Side-chain swaps in a minibinder against a halobacterial output domain

The target, a halobacterial output domain-containing protein from Halostagnicola, posed a problem of mixed chemistry. Its site combined a strand edge offering backbone hydrogen bonds, greasy side chains that needed covering, and polar and charged groups that needed either partners or water. A 64-residue minibinder had to accommodate all three.

Target sequence (possibly one domain of the protein): MVSPDDSAGSPSSHVVTVDGRQPSEAIISAIATLSGTDAASLPPLYDVIDPEALDSLYEHVRERNGGDSSAYQIVFPYEGYEVCVEFDGRIRLETS

Starting binder: MSRAERRRRELQLALEAARRETGIPAYVRHPRPFESDEDYEKILAVFGIRAEQVEELARRAEAQ

Modelled complex:
Amino acid sequence: MVSPDDSAGSPSSHVVTVDGRQPSEAIISAIATLSGTDAASLPPLYDVIDPEALDSLYEHVRERNGGDSSAYQIVFPYEGYEVCVEFDGRIRLETS
Amino acid sequence: MSRAERRRRELQLALEAARRETGIPAYVRHPRPFESDEDYEKILAVFGIRAEQVEELARRAEAQ
Repeated sequence: MVSPDDSAGSPSSHVVTVDGRQPSEAIISAIATLSGTDAASLPPLYDVIDPEALDSLYEHVRERNGGDSSAYQIVFPYEGYEVCVEFDGRIRLETS
Repeated sequence: MSRAERRRRELQLALEAARRETGIPAYVRHPRPFESDEDYEKILAVFGIRAEQVEELARRAEAQ
């Protein structure tokens, strides 16, 4: 049950597990679900970042670290969310 | 400074400049200076920065 949030400054936050997908795919799927829209109706990620490059970076970091978290994150705005790619298998989506 | 160290500094400067110079709203949170050169090159590619742009962006960032 969702209740009105009385806490000032508590942003809405969602964590998405990439789970063997490409992170670009996970981002689009998650935002389509959260927004109640068809993924095909979303603007292309290319408007903000290069999704093939993001997927390549993700694979590179994950292989190097053996699945452990990276010390850095890639952050970008997409469709009203601040997308934070954490490279430990998670992507954080915050309402911006 | 070795050639490798100069290249890494160049990549770091280009990354710092990318947000200001290209208008792309993406950024890196919690960067570390000793990530591999391959990390920085791949991050710049995420921002749409091609290899031929790196030297010029780094030069601009250093002048500021």

All structures and binding effects described here came from computer modelling, with nothing measured. Each design carried one swap in the parent sequence, meaning the best binder up to that point.

Design 1. The swap was R to M at position 32, in a binder loop where the arginine rested against target A71. With this modification, predicted affinity held about steady, and the parent sequence was kept. Methionine touched A71 too, and binder R29 gained a hydrogen bond to target Q73. The contact with A71 apparently did not need a positive charge.

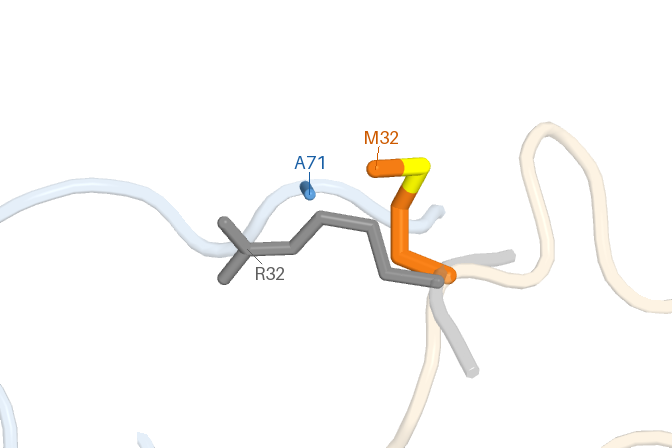
R to M at position 32 beside target A71, with the old side chain gray, the new one orange and target residues blue. These views use one predicted model apiece and draw its polar contacts as dashes; the description keeps to bonds found in a majority of the models.

Design 2. Consider A to G at position 45, in the binder's second helix, where alanine only grazed target D50 and A53. Relative to the parent sequence, predicted affinity was lowered, and the swap was dropped. Glycine grazed the same residues, while binder F34 picked up target Y72. The contacts did not explain the loss, but glycine's flexibility may have unsettled the helix.

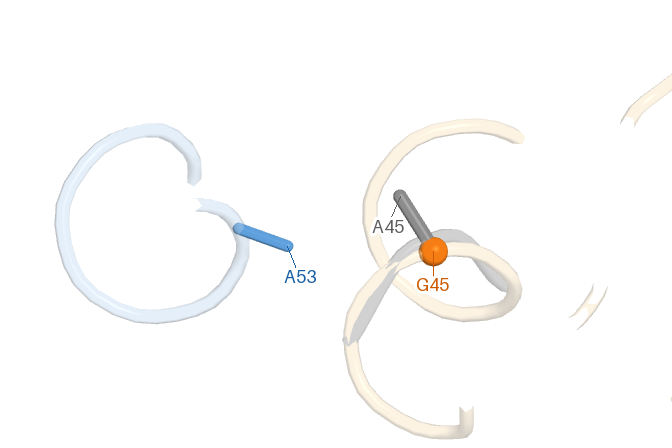
A to G at position 45, with target A53.

Design 3. H to M at position 30 changed a binder loop residue that lightly brushed target A71, Y72 and Q73. In this variant the modelled interaction was strengthened, and it became the parent sequence. M30 packed against Y72, as did binder F34, and binder I24 reached target V48. Binder V28 eased off Y72, binder V46 left target L57, and binder R29 lost its salt bridge to target E82. A flexible, nonpolar methionine probably suited the tyrosine ring well enough to outweigh those losses.

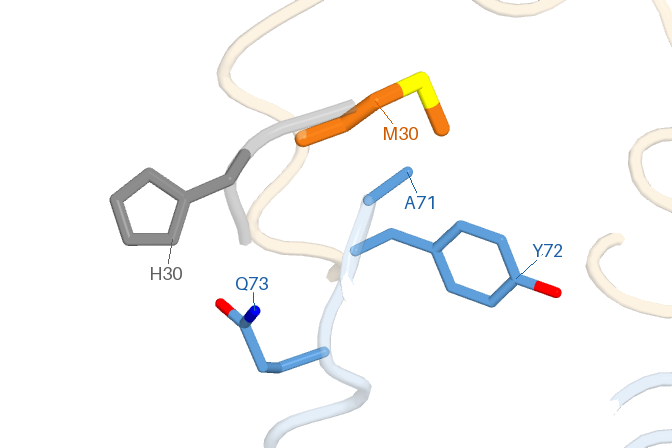
H to M at position 30, with target A71, Y72 and Q73.

Design 4. R to E at position 29 reversed a charge on the binder's strand, where arginine shared a backbone hydrogen bond with target Q73 and lay against Q73 and V75. Judged against the parent sequence, the predicted hold was looser, so arginine stayed. Glutamate kept the backbone bond but lost both packing contacts. It was probably too short to cover that surface, and its charge may have been unwelcome near target E82.

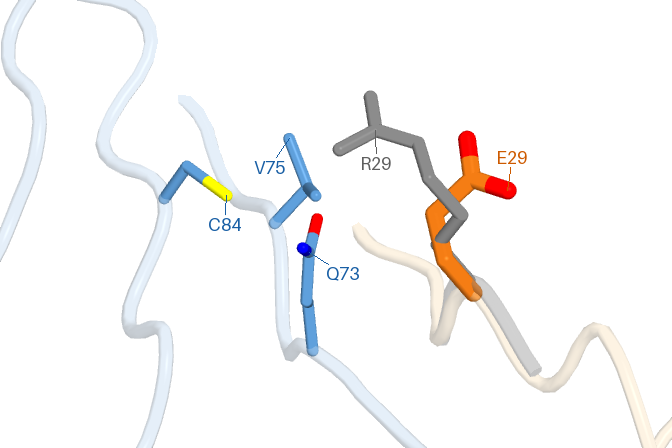
R to E at position 29, with target Q73, V75 and C84.

Design 5. F to A at position 47 removed a ring from the binder's second helix that had pressed on target I74. Once this swap was introduced, the binder was predicted to be weaker, and it was set aside. Alanine made no lasting target contact. Nearby, binder A26 moved from target F76 to I49, binder P25 replaced I24 against target V48, binder V28 regained target Y72, and binder V46 lost its backbone bond to target D50. The ring likely both covered I74 and held its neighbours in place.

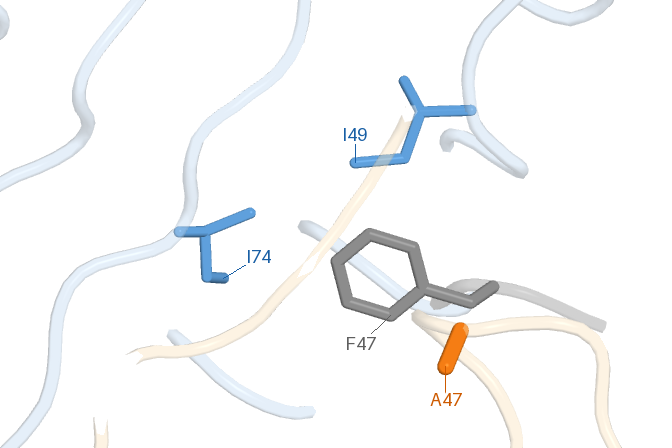
F to A at position 47, with target I49 and I74.

Design 6. In the same helix, K to D at position 42 replaced a lysine that hydrogen-bonded to target S56 and lay along L57 and H60. The swap left the computed hold looser than that of the parent sequence and was discarded. Aspartate retained only L57, and binder E38 also lost H60, although binder V28 gained target Y72. Lysine's long carbon chain and terminal amine apparently did two jobs that a short acid could not.

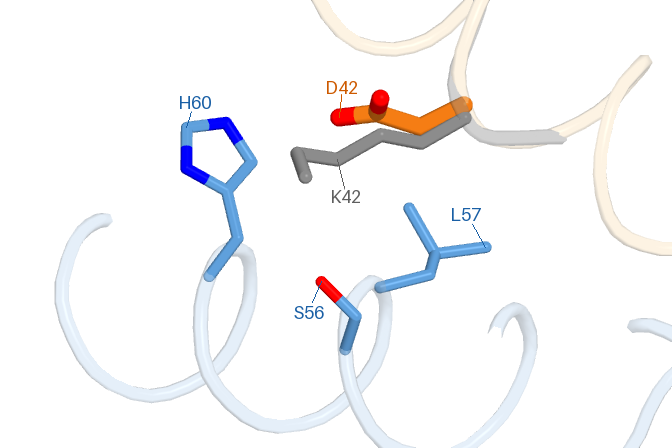
K to D at position 42, with target S56, L57 and H60.

Design 7. V to A at position 28 shortened a binder strand residue that sat at the very edge of contact with target Y72, Q73 and I74. Predicted affinity fell sharply, and valine was retained. Alanine still skimmed Q73 and I74 but no longer Y72. So small a contact change hardly explained the drop; valine's nonpolar bulk may have supported the strand and its packing within the binder.

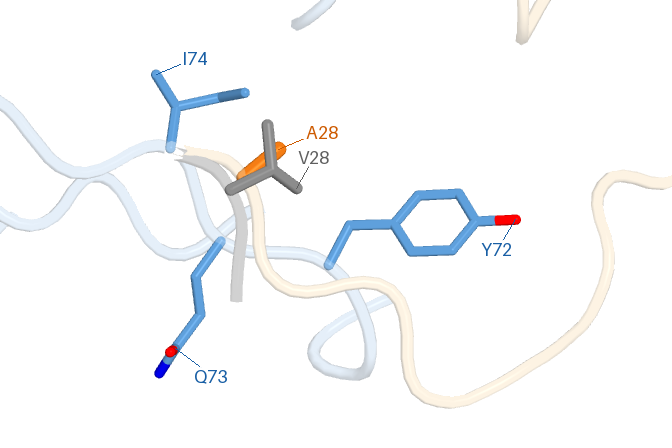
V to A at position 28, with target Y72, Q73 and I74.

Design 8. Consider V to T at position 28, which exchanged a methyl for a hydroxyl on the same valine bordering target Y72, Q73 and I74. Predicted affinity was greatly lowered, and the parent sequence stood. Like alanine, threonine skimmed only Q73 and I74. Since it is branched like valine and favours strands, shape alone seemed insufficient: the position probably needed both bulk and a fully nonpolar surface.

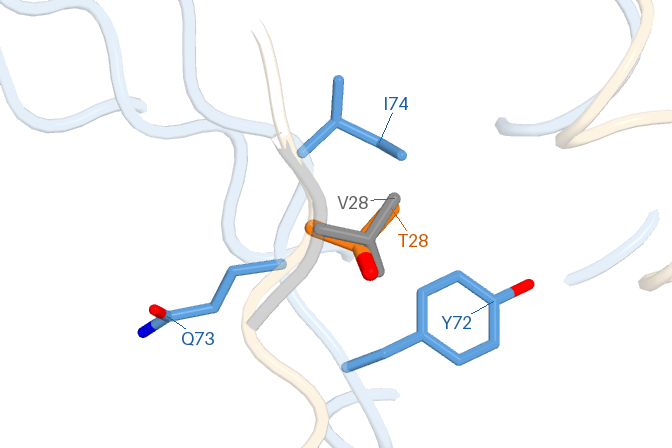
V to T at position 28, with target Y72, Q73 and I74.

Design 9. I to H at position 43 altered a residue of the binder's second helix that nestled against target L57 and Y72. In this variant the predicted interaction was severely weakened, and the swap was rejected. The complex could not be modelled with confidence, so no new contacts could be read. A flat, polar ring plausibly fitted poorly where an aliphatic side chain had been.

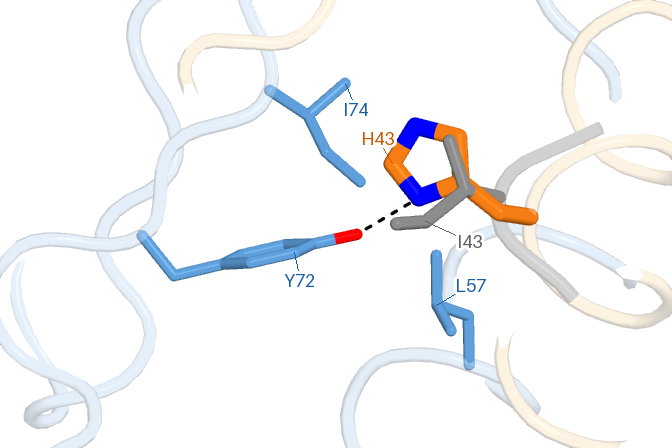
I to H at position 43, with target L57, Y72 and I74.

Design 10. P to M at position 25 changed a binder loop residue that leaned on target P77. Judged against the parent sequence, the modelled hold was firmer, and this design became the new parent, carrying both M25 and M30. Methionine made only glancing contact with target V75, F76 and P77, so direct packing did not explain the gain. Removing proline's constraint may have let the loop settle better as it entered the strand.

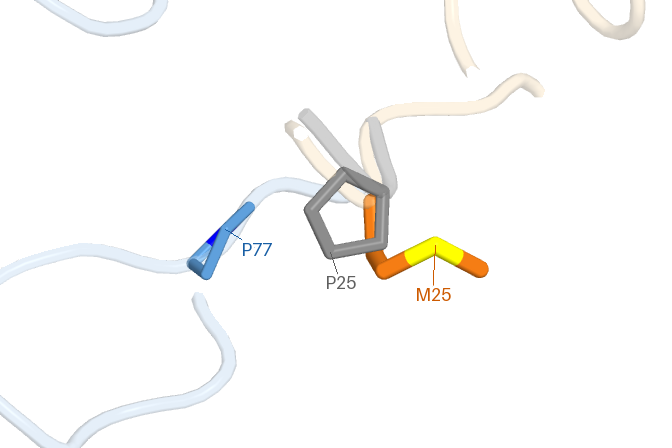
P to M at position 25, with target P77.

Design 11. I to V at position 43 trimmed one carbon from the binder side chain facing target L57 and Y72. Once it was introduced, the binder was predicted to be neither tighter nor weaker to any clear degree, and isoleucine stayed. Valine kept both contacts and added target I74, while binder V46 regained L57. Unlike histidine, it preserved the branched, aliphatic character that this spot seemed to prefer.

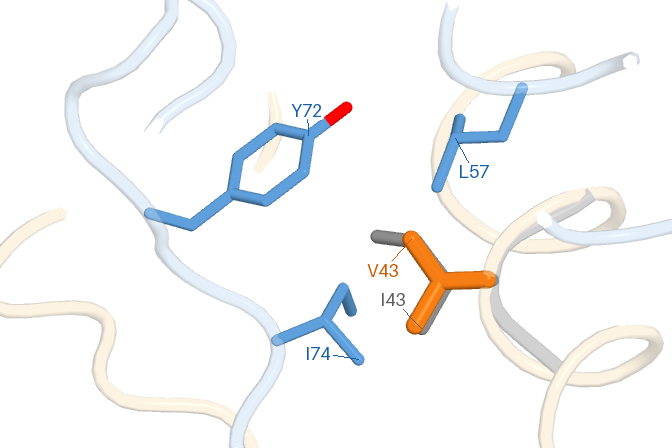
I to V at position 43, with target L57, Y72 and I74.

Design 12. V to A at position 54 lay in the binder's third helix, where valine had no consistent contact with the target. The swap left the predicted hold looser and was not kept. Alanine made no such contact either, and the only interface change was that binder V46 gained target I74. Any cause was presumably indirect, perhaps poorer packing within the binder.

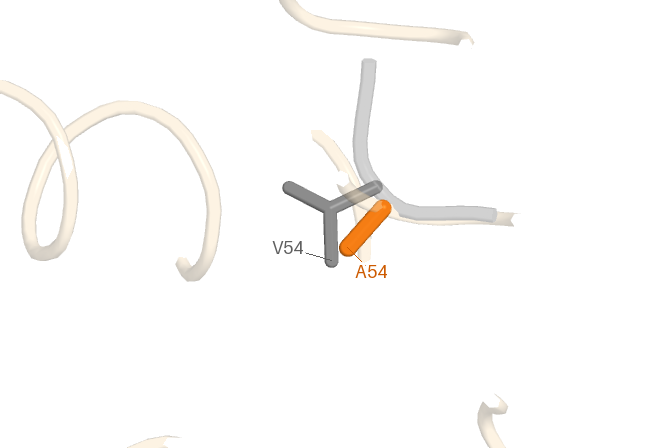
V to A at position 54, with no target residue near enough to be drawn.

Design 13. A to V at position 26 enlarged the residue just before the binder's strand, where alanine sat against target F76. Predicted affinity fell steeply, and the parent sequence was unchanged. Valine met target I74 instead, and packing was lost between binder F47 and I74, binder V46 and target L54, and binder D39 and target Y72. The added bulk probably did not fit and pushed the binder out of its seat.

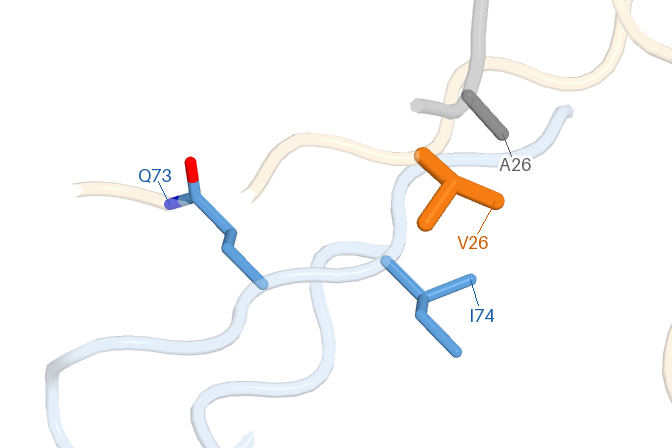
A to V at position 26, with the old binder laid onto the new pose and target Q73 and I74 drawn.

Design 14. Consider E to P at position 35, in a binder loop where glutamate had no persistent target contact in the parent sequence. Predicted affinity was lowered a great deal, and glutamate was kept. Proline did pack against target Y72, so the contacts did not account for the result. Its rigid backbone may have distorted the approach to the second helix.

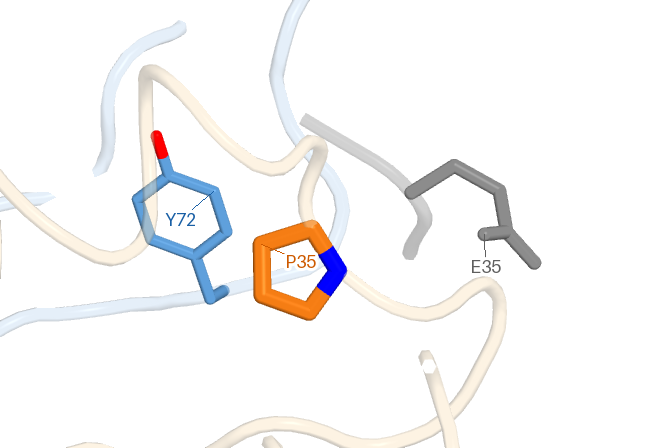
E to P at position 35, with the old binder laid onto the new pose and target Y72 drawn.

Design 15. V to W at position 46 replaced a residue of the binder's second helix that was tucked among target I49, A53 and L54 and shared a backbone hydrogen bond with D50. In this variant the modelled interaction was greatly weakened, and the swap was abandoned. No reliable bound arrangement emerged. Tryptophan was most likely too large for a recess that valine already filled.

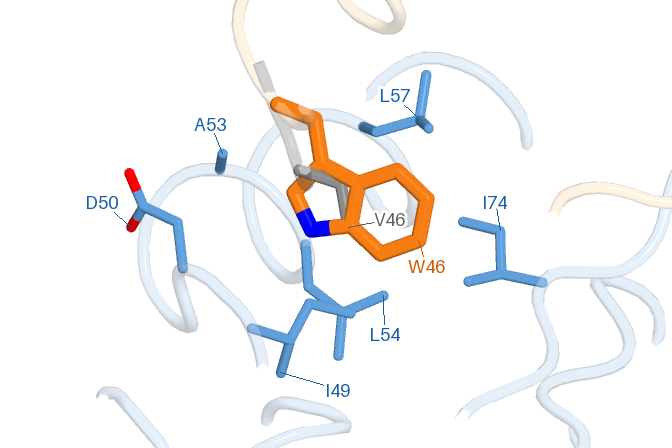
V to W at position 46, with target I49, D50, A53, L54, L57 and I74.

Design 16. P to I at position 31 changed a binder loop residue that scarcely reached target A71. Judged against the parent sequence, the predicted hold was far looser, so proline remained. The binder's placement became too uncertain to interpret. With so little direct contact to lose, the likelier explanation was that this proline shaped the loop carrying binder M30 and F34.

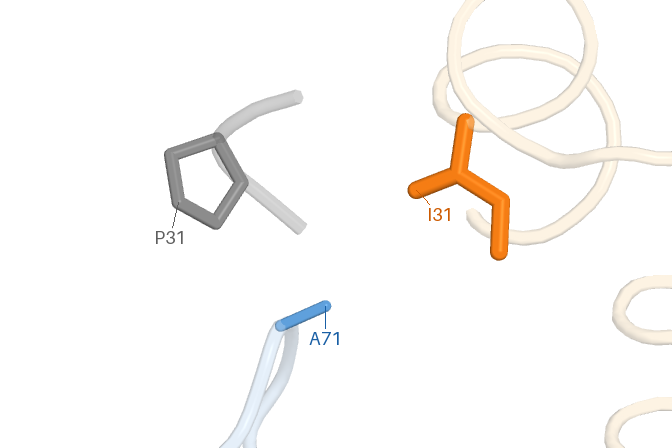
P to I at position 31, with the variant laid onto the earlier design's pose and target A71 drawn.

Design 17. F to Y at position 47 added a hydroxyl to the binder ring that rested on target I74. Once it was introduced, the binder was predicted to be much weaker, and phenylalanine stayed. Tyrosine held no stable target contact, though binder P31 gained target A71. The hydroxyl probably lacked room or a partner in these greasy surroundings. Together with the alanine result, this suggested a need for a large, wholly nonpolar side chain.

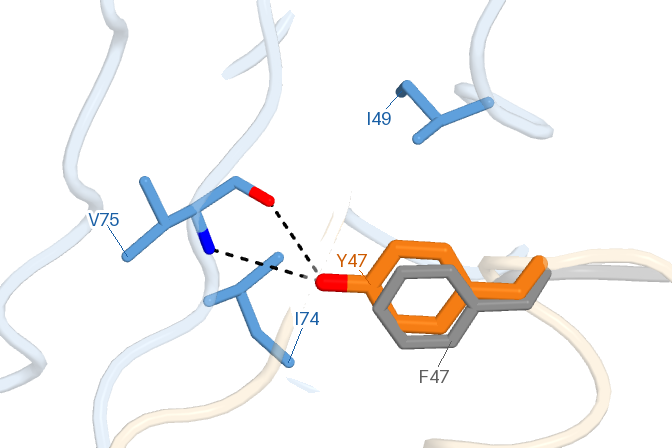
F to Y at position 47, with target I49, I74 and V75.

Design 18. I to F at position 43 put an aromatic ring in place of the binder isoleucine touching target L57 and Y72. The swap left the computed hold far looser and was not adopted. Phenylalanine kept both contacts and reached target I74, as did binder V46, and binder P31 met target A71, but binder D39 lost its packing on Y72. Since valine was tolerated and both rings fared badly, the space probably suited only a compact aliphatic shape, however many contacts a ring made.

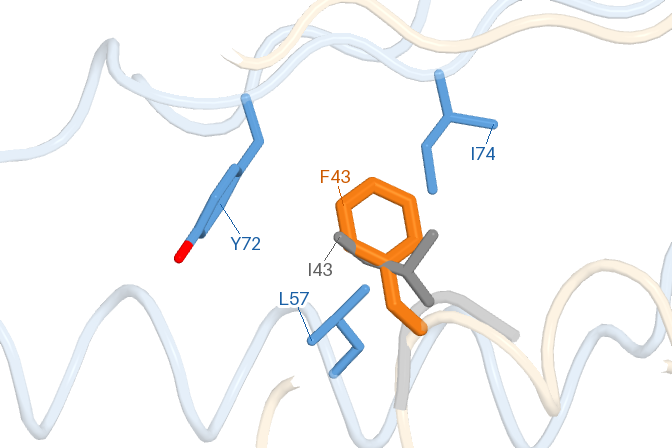
I to F at position 43, with target L57, Y72 and I74.

The best overall was design 10, which combined H to M at position 30 with P to M at position 25. It was predicted to bind far better than the starting binder, with a confidently modelled interface.

Final binder: MSRAERRRRELQLALEAARRETGIMAYVRMPRPFESDEDYEKILAVFGIRAEQVEELARRAEAQ

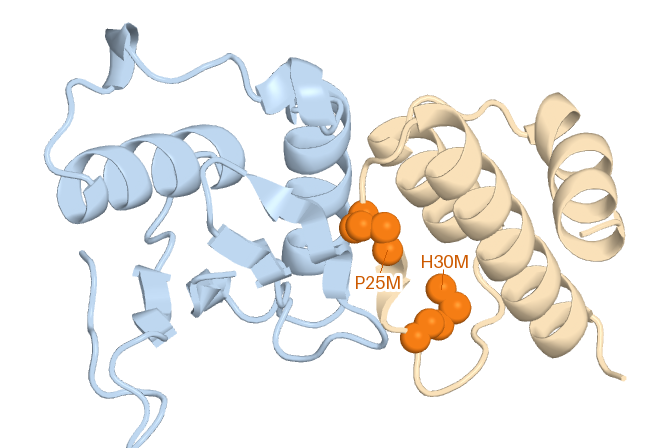
The final complex, with the target pale blue, the binder pale orange and side chains that differ from the start as orange spheres.

For this target, the predictions favoured a binder strand paired with the target's edge, with binder Y27 and R29 making backbone bonds to target V75 and Q73. Beside it they favoured closely fitted nonpolar side chains on the binder: alanine at 26 against target F76, valine at 28 by Y72 and I74, isoleucine or valine at 43 against L57 and Y72, valine at 46 among I49, A53 and L54, and phenylalanine at 47 on I74. Methionine was preferred at 30, where it joined binder F34 on target Y72, and at 25, for less clear reasons.

On the polar side, the predictions favoured long, basic side chains over acids at binder positions 29 and 42, the latter reaching target S56, L57 and H60. Binder D39 hydrogen-bonded to target H60 and Y72 and formed a salt bridge with R64, though it was never varied.

They disfavoured extra bulk at binder positions 26 and 46, rings at 43, and either shrinkage or a hydroxyl at 28 and 47. They also argued against disturbing residues that seemed to support the binder's shape: removing proline at 31, adding it at 35, placing glycine at 45 or trimming valine at 54.